# Nanobody variants against V-type ATP synthase subunit F

Target, V-type ATP synthase subunit F from Bacillota: MKALVLSDNMDTLTGMRLAGIDGKIIHERSELISELNEIYQKKDIGLVIITESLAEKAKDEISLLKLKKGPPIIIEVPDRQGSRRPPDFLTRYIKESVGIKI

Starting nanobody: QVQLVESGGSLVQPGGSLRLSCAASGRTSDDDAMGWFRQAPGKEREFVAAINWDGAITNYADSAKGRFTLSRDNTKNTVYLQMNSLKPDDTAVYYCAAVNRIFPVEGAEEYDYWGQGTQVTVSS

Structure prediction before any mutation:
């Protein structure tokens, strides 16, 4: 299963790359829609991980995609919050919440 | 190979209504967006409206908002553009277009398949 992280936060992307998961930095709604269009056209990604603050910019579109049969599977993950969170928080969240080994 | 056939273009008076249809055939993808563009004489083709694969998401050009409604019937592989409150500025050849995208796109260069066009003329 090939995975891709979409986030507006570079620290999130850096943390996921340390876990071996590629990602793209996305700041605006139009960029997110364009990237999702590419993902569904190429069909080489099985899991799309989107941080919640980014997903909110296209809330209706993301909700629609979650109802669509995969692949890809779309999951939202929390944004990294403050310095209290360990660097591997998102990878542990995904493993524990979704059951996907990364 | 996708083939698109527009119909419903006509001469109407200002304030009138018209419904355009675009029938698609040969399509094999469930993930297509479809849209309408128009071209008046001497002008470039411009975006009117687009709709995603299941009809839940639509985008409209500012000139179309509040007057035009785009819908689709996937059992007939057809999209419909209901045009109300027509103005002389709406006179154009209207083209149906399609592309393998999960969400609507507005640029004409994004679309891979085009119909032949149907003429809409709004004149008193």
């Amino acid at each position: 299963m090939k995975a891709l992280v979409l986030s507006d936060n570079m620290d999130t992307l850096t943390g996921m790359r340390l876990a071996g998961i590629d990602g793209k930095i996305i700041h605006e709604r139009s960029e997110l829609i364009s990237e999702l269009n590419e993902i569904y056209q190429k069909k080489d990604i099985g899991l799309v991980i989107i941080t919640e603050s980014l997903a909110e910019k296209a809330k209706d579109e993301i909700s629609l995609l979650k109802l669509k049969k995969g692949p890809p599977i779309i999951i939202e993950v929390p944004d990294r919050q403050g310095s209290r969170r360990p660097p591997d928080f998102l990878t542990r969240y995904i493993k524990e919440s979704v059951g996907i080994k990364i | 190979q996708v083939q698109l056939v527009e119909s419903g273009g006509s001469l109407v008076q200002p304030g009138g209504s018209l419904r355009l249809s675009c029938a698609a055939s040969g399509r094999t993808s469930d993930d297509d967006a479809m849209g309408w563009f128009r071209q008046a004489p001497g002008k470039e083709r411009e975006f009117v409206a687009a709709i995603n694969w299941d009809g839940a998401i639509t985008n409209y050009a500012d000139s179309a908002k509040g007057r035009f409604t785009l819908s689709r019937d996937n059992t007939k592989n057809t999209v419909y553009l209901q045009m109300n409150s027509l103005k002389p500025d709406d006179t154009a050849v209207y083209y149906c277009a399609a592309v393998n995208r999960i969400f609507p796109v507005e640029g004409a260069e994004e679309y891979d398949y085009w119909g032949q066009g149907t003429q809409v003329t709004v004149s008193s």

The site spans two helical stretches of the target, one carrying Ile33, Leu36, Asn37, Tyr40 and Gln41, the other Glu61, Leu64 and Leu65, with Lys68 in the following loop. The nanobody's CDR3 lies across both, CDR2 meets the second, and Asp31 in CDR1 forms salt bridges with target Lys43 and Lys68.

All structures and binding effects here are computed predictions, not experimental measurements. Residues are numbered sequentially along each chain, without an antibody numbering scheme. Every swap is in the nanobody, and each variant is compared with the parent, the best design up to that point.

## 1. A56Y/R101Y

A56Y/R101Y is predicted to stabilize the complex. In CDR2, Tyr56 offers target Leu64 a broader surface than alanine did. In CDR3, Tyr101 rests on target Asn37 and Gln41, giving up the arginine's hydrogen bond to Gln41, which now bonds to the backbone of binder Asn100. Nearby, binder Ile57 gains contact with target Asp60, while binder Phe103 stops packing on Asn37. Either ring could supply the benefit, and both carry forward in the new parent.

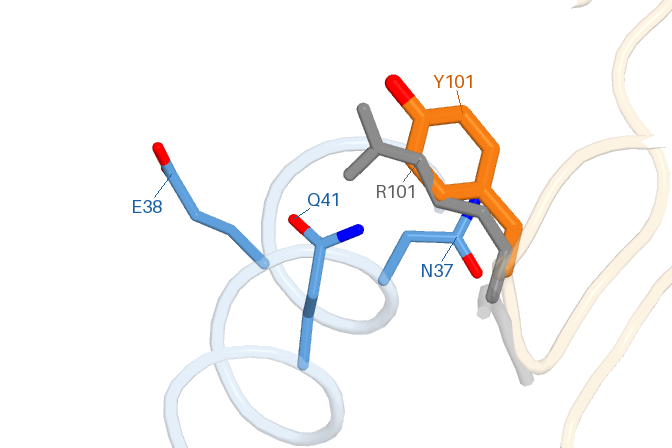
R101Y with the old side chain in gray, the new one in orange, and target Asn37, Glu38 and Gln41 in blue. Throughout, dashed lines are the polar contacts of just the one model drawn; only those that persist from model to model count as bonds in the text.

## 2. D31Q/D54T/Y56K/P104K

With D31Q/D54T/Y56K/P104K, the complex is predicted to be strongly destabilized. No reliable pose emerges, so any explanation rests on the parent's contacts. Glutamine cannot reproduce Asp31's salt bridge to target Lys68, and Lys56 puts a charge where a ring covered target Leu64. Binder Asp54 and Pro104 only graze the target, though losing proline could loosen CDR3.

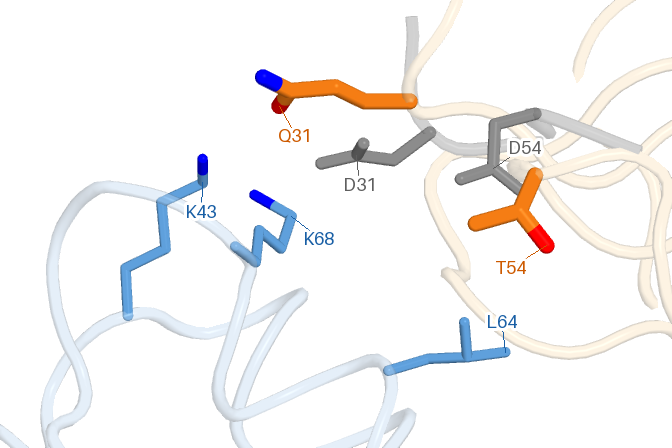
D31Q and D54T beside target Lys43, Leu64 and Lys68.

## 3. N100Q/F103Q

N100Q/F103Q is predicted to destabilize the complex greatly, leaving its arrangement uncertain. In the parent, Phe103 sits between the helices against target Ile33, Leu36, Glu61 and Leu65, a largely hydrophobic patch that polar glutamine probably suits poorly. Binder Asn100 bonds to target Gln41 through its backbone, so its replacement is a less obvious cause.

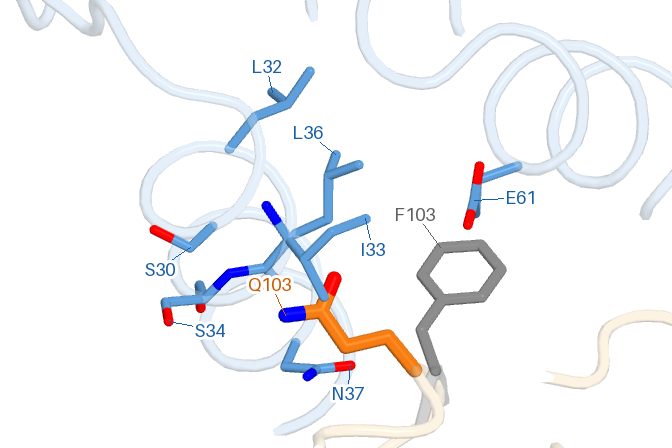
F103Q, laid onto the parent's pose, near target Ile33, Leu36, Asn37 and Glu61.

## 4. D31E/F103L

The pair D31E/F103L is predicted to stabilize the complex. Glu31 keeps the salt bridge with target Lys68. Leu103 keeps the packing on target Ile33, Leu36, Glu61 and Leu65, along with the backbone hydrogen bond to Asn37. Unchanged partners leave the gain unexplained, although a longer acid may reach more easily and leucine may fit more comfortably than a ring. This variant becomes the parent.

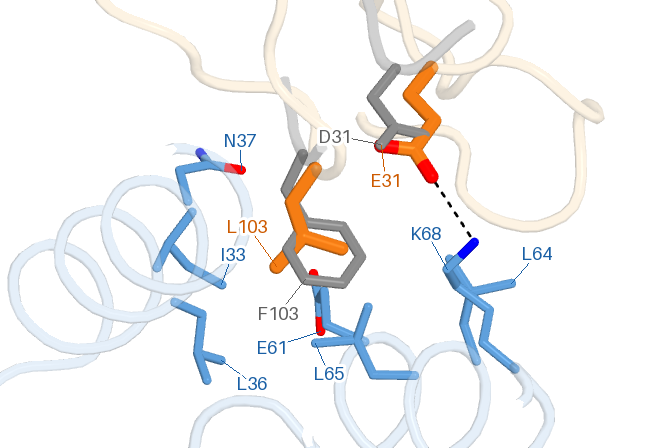
F103L and D31E with target Ile33, Leu36, Leu65 and Lys68.

## 5. D54P/I57V/Y101F/I102L

For D54P/I57V/Y101F/I102L, the prediction is a large destabilization, with no dependable binding mode. Pro54 constrains the CDR2 backbone, and Val57 shortens a side chain that lay on target Asp60, Glu61 and Leu64. Phe101 drops a hydroxyl beside target Asn37 and Gln41, while Leu102 shifts the branching against target Tyr40, Leu65 and Lys68. None can be blamed individually.

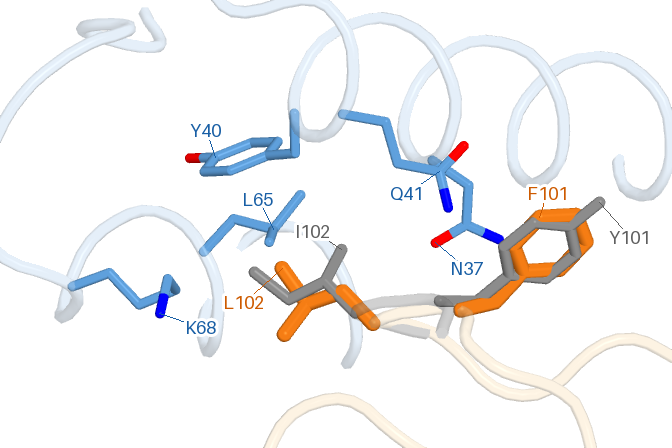
I102L and Y101F next to target Asn37, Tyr40, Gln41 and Leu65.

## 6. Y56F/Y101F/I102V/L103Q

Y56F/Y101F/I102V/L103Q is predicted to destabilize the complex severely, and the nanobody cannot be placed with confidence. Both tyrosines lose their hydroxyls, and Val102 has less bulk to offer target Tyr40 and Leu65. Glutamine at binder position 103 again faces the hydrophobic patch, as in variant 3, making it a plausible but unisolated cause.

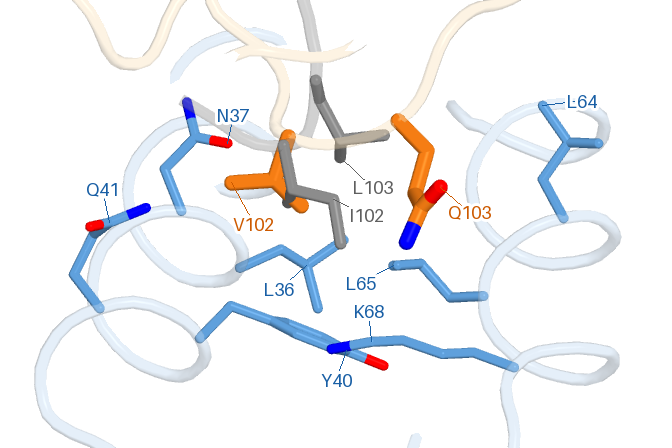
I102V and L103Q among target Leu36, Asn37, Tyr40 and Leu65.

## 7. I102L/E106Y

Together, I102L/E106Y are predicted to destabilize the complex markedly. Leu102 retains isoleucine's backbone hydrogen bond to target Asn37 and its packing on Tyr40, Leu65 and Lys68. Glu106 had no lasting contact, whereas Tyr106 hydrogen-bonds to target Arg29, as binder Asn59 now does too. These contacts do not account for the loss.

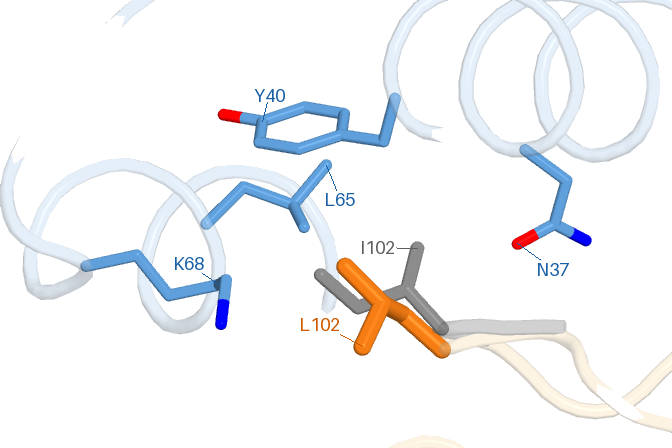
I102L against target Asn37, Tyr40, Leu65 and Lys68.

## 8. N52S/I57V/Y101G/P104D

N52S/I57V/Y101G/P104D brings a large predicted destabilization and no credible pose. Gly101 removes the ring from target Asn37 and Gln41, and Val57 trims the side chain facing target Leu64. Binder Asn52 and Pro104 make only glancing contact, but introducing glycine while removing proline may leave CDR3 too flexible.

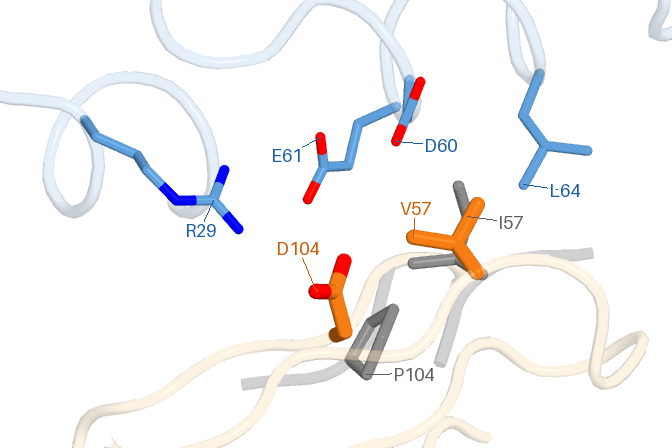
I57V and P104D with target Arg29, Asp60, Glu61 and Leu64.

## 9. A33T/I102L/V105T/E106Y

A33T/I102L/V105T/E106Y is predicted to stabilize the complex. Leu102 preserves isoleucine's contacts, and Tyr106 both hydrogen-bonds to target Arg29 and packs on Arg29 and Ser30. Binder Asn59 bonds to target Arg29 and Glu61, and binder Leu103 adds packing on target Asn37.

Only the two threonines separate this design from variant 7, so one or both reverse the result. Binder Thr33 has no steady target contact. Binder Thr105 brushes target Ser34 as well as Ile33 and Asn37, which valine already grazed, and its hydroxyl may suit that partly polar surface. An indirect effect on loop position is also plausible. All four swaps pass into the new parent.

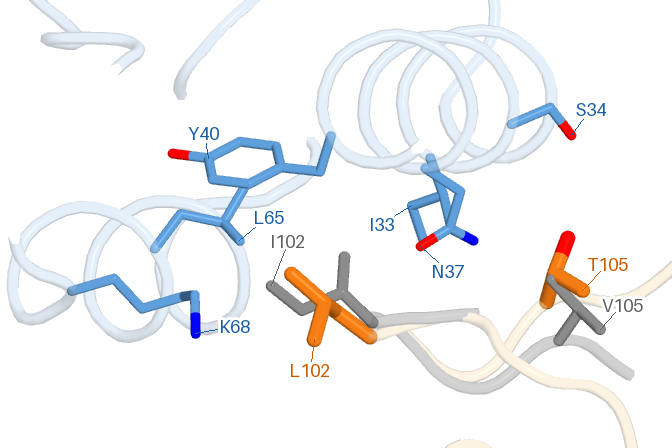
I102L and V105T alongside target Ile33, Ser34, Asn37 and Tyr40.

## 10. E31D/N52R/T105D/Y106K

The combination E31D/N52R/T105D/Y106K is predicted to destabilize the complex sharply, and its pose is unresolved. Lys106 replaces the ring on target Arg29 with a like charge, which could repel it. Asp105 brings a charge near target Ile33, Arg52 adds bulk near target Leu64, and Asp31 shortens the reach toward target Lys68.

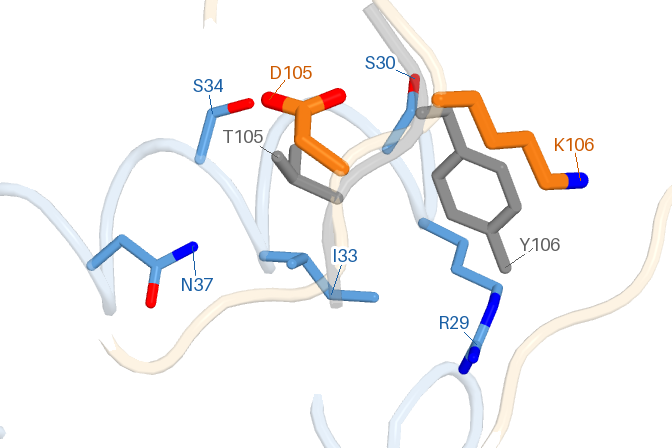
Y106K and T105D, laid onto the parent's pose, near target Arg29, Ser30, Ile33 and Ser34.

## 11. E31D/L103F

E31D/L103F is predicted to destabilize the complex. Asp31 only skims target Tyr40 and Lys68, without the salt bridge, and Phe103 trades target Ile33 for Leu64. Binder Asn59 loses its bond to target Glu61, and binder Leu102 comes off target Leu65. The ring may be displacing its neighbors. This reversal of variant 4 agrees with the earlier result but again leaves the two swaps unseparated.

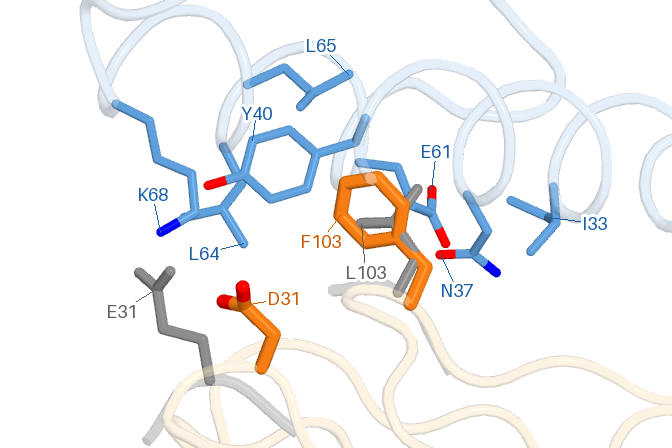
L103F and E31D with target Ile33, Tyr40, Leu64 and Lys68.

## 12. T33V/I57Y/L102V/Y106D

T33V/I57Y/L102V/Y106D is predicted to destabilize the complex substantially. Asp106 makes no lasting contact where tyrosine engaged target Arg29 and Ser30, and the shorter Val102 no longer reaches target Lys68. Binder Asn59 loses its hydrogen bonds, and binder Leu103 its packing on target Asn37. Tyr57 adds a bond to target Glu61, apparently too little to compensate. Binder position 33 stays out of contact.

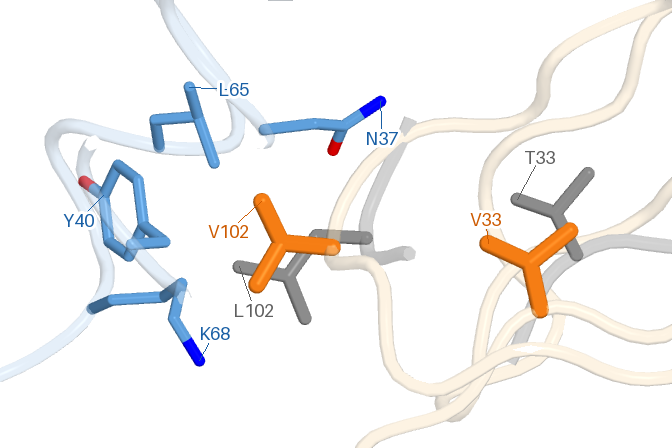
L102V and T33V shown with target Asn37, Tyr40, Leu65 and Lys68.

## 13. Y101R/L103E

With Y101R/L103E, a large destabilization is predicted, and no trustworthy pose remains. Glu103 would bury an acid among target Ile33, Leu36 and Leu65, close to the like-charged Glu61, making it the likelier cause. Arg101 was compatible with a defined pose in the starting design, though here it replaces a tyrosine that also hydrogen-bonds to target Glu38.

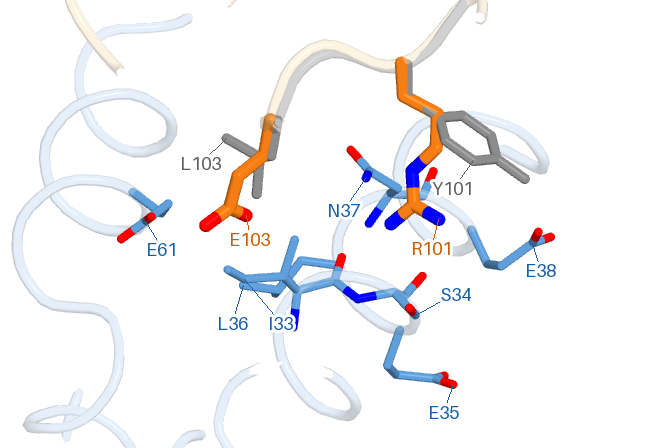
L103E and Y101R, laid onto the parent's pose, near target Ile33, Leu36, Glu38 and Glu61.

## 14. Y56G/I57L/Y101R/L103F

Y56G/I57L/Y101R/L103F is predicted to destabilize the complex. Gly56 leaves target Leu64, while Leu57 keeps isoleucine's partners and adds target Asp60. Arg101 forms a salt bridge with target Glu38 but gives up packing on Gln41. Phe103 again exchanges target Ile33 for Leu64, with the same neighboring losses as in variant 11. Binder Glu31 gains a bond to target Tyr40 and binder Leu102 reaches Leu64, which may soften the decline.

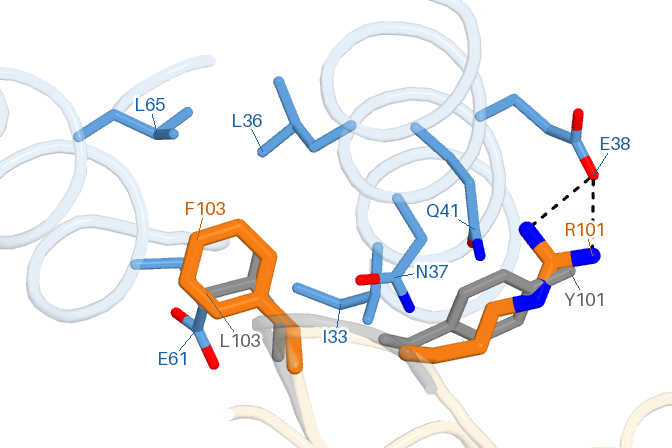
L103F and Y101R beside target Ile33, Asn37, Glu38 and Gln41.

## 15. Y106T/E110V

For Y106T/E110V, the complex is predicted to be heavily destabilized, without a well-defined pose. Threonine is probably too short to replace Tyr106 on target Arg29 and Ser30, and the valine side chain cannot make the parent's hydrogen bond from Glu110 to target Ser34. Both swaps remove support from the same end of the helix.

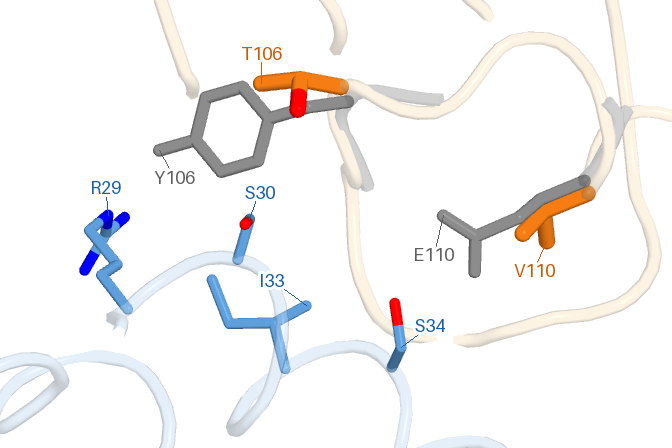
Y106T and E110V, laid onto the parent's pose, near target Arg29, Ser30 and Ser34.

## 16. L103F/T105V

L103F/T105V is predicted to destabilize the complex greatly. Phe103 repeats its shift from target Ile33 to Leu64, with the familiar losses at binder Asn59 and Leu102. Val105 grazes the same residues as threonine, yet binder Tyr106 stops packing on target Arg29, and Glu31's new contacts with target Tyr40 do not make up for it. The steeper decline than in variant 11 suggests that Thr105 helps seat Tyr106, although those variants also differ at position 31.

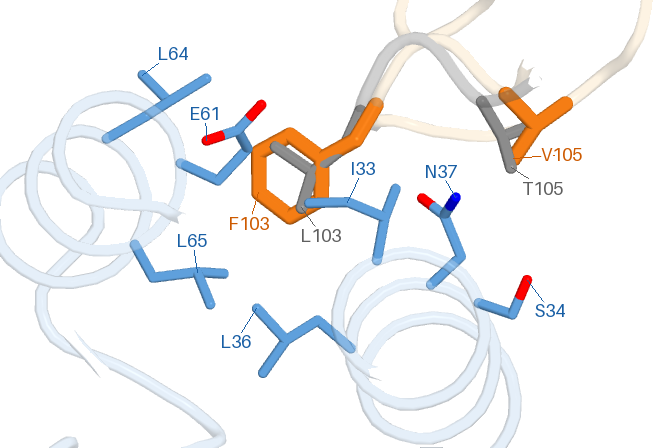
L103F and T105V among target Ile33, Ser34, Asn37 and Leu64.

## 17. N59R/E110I

The pair N59R/E110I gives a large predicted destabilization. Arg59 forms a salt bridge with target Glu61 but also sits close to the positive Arg29, whereas neutral asparagine bonded to both. Binder Tyr106 loses its hold on target Arg29 and Ser30, perhaps because Arg29 is pushed aside. Ile110 also forfeits the hydrogen bond to target Ser34, so the cost may be shared.

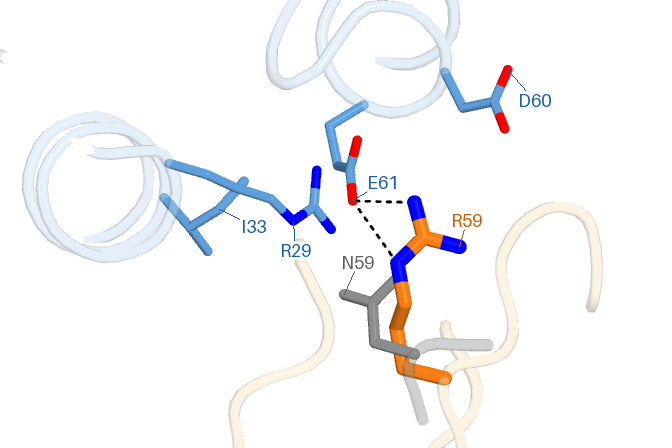
N59R with target Arg29, Ile33, Asp60 and Glu61.

## 18. L103F/Y106D

L103F/Y106D is predicted to destabilize the complex strongly. As in variant 12, Asp106 fails to engage target Arg29 despite their opposite charges, and binder Asn59 loses its hydrogen bonds. Phe103 again leaves target Ile33. Binder Leu102 moves from target Leu65 to Leu64, and binder Glu31 gains target Tyr40. The ring and reach of Tyr106 seem to matter more here than charge pairing.

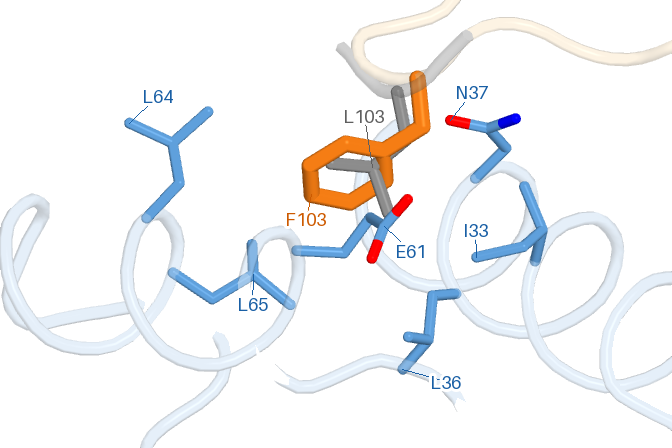
L103F against target Ile33, Leu36, Leu64 and Leu65.

## 19. Y101P/Y106G

Y101P/Y106G is predicted to destabilize the complex severely, with no reliable placement of the nanobody. Both CDR3 tyrosines go, one from target Asn37, Glu38 and Gln41, the other from target Arg29 and Ser30. Proline and glycine may also distort the stretch between them, which carries binder Leu102 and Leu103.

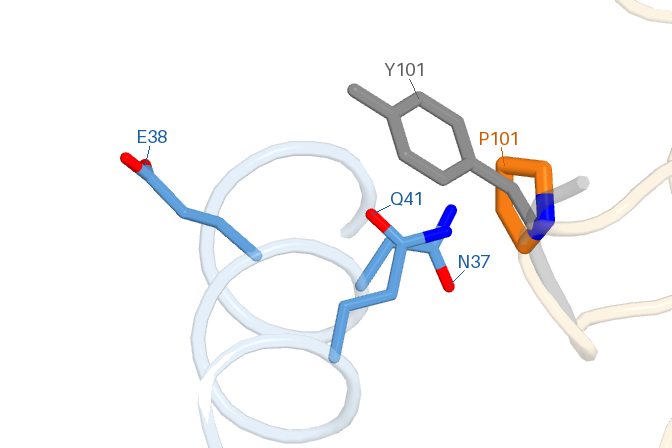
Y101P near target Asn37, Glu38 and Gln41.

## What the predictions favor on this target

The best design is variant 9, carrying D31E/A33T/A56Y/R101Y/I102L/F103L/V105T/E106Y. It has a confidently modelled interface and is predicted to form a much more stable complex than the starting nanobody.

Final sequence: QVQLVESGGSLVQPGGSLRLSCAASGRTSDEDTMGWFRQAPGKEREFVAAINWDGYITNYADSAKGRFTLSRDNTKNTVYLQMNSLKPDDTAVYYCAAVNYLLPTYGAEEYDYWGQGTQVTVSS

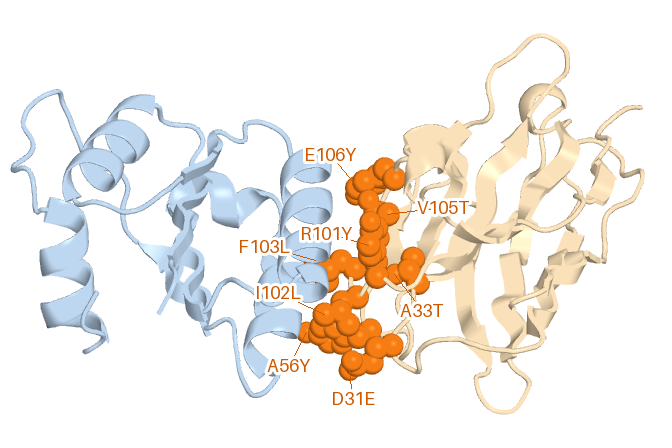
The whole final complex, with the target pale blue, the binder pale orange, and side chains that differ from the start as orange spheres.

The predictions favor a hydrophobic center in CDR3. Binder position 103 suits leucine against target Ile33, Leu36 and Leu65, and position 102 takes leucine or isoleucine against target Tyr40, Leu65 and Lys68, depending on its neighbors. Both hydrogen-bond to target Asn37 through the backbone.

Around that center, the favored design has tyrosines at binder position 101 over target Asn37 and Gln41, at 106 over target Arg29 and Ser30, and at 56 beside Ile57 over target Leu64. Tyr106 with Leu102 pays off only when Thr33 and Thr105 accompany them, so these are best kept together. At the rim, the models favor binder Glu31 for target Lys68, neutral Asn59 between target Arg29 and Glu61, and Glu110 for target Ser34.

The predictions argue against polar or charged side chains at position 103, a return to phenylalanine there, short side chains at 106, positive charge beside target Arg29, and glycine or proline at 101. Every swap was tested in combination, so these single-position preferences remain inferences.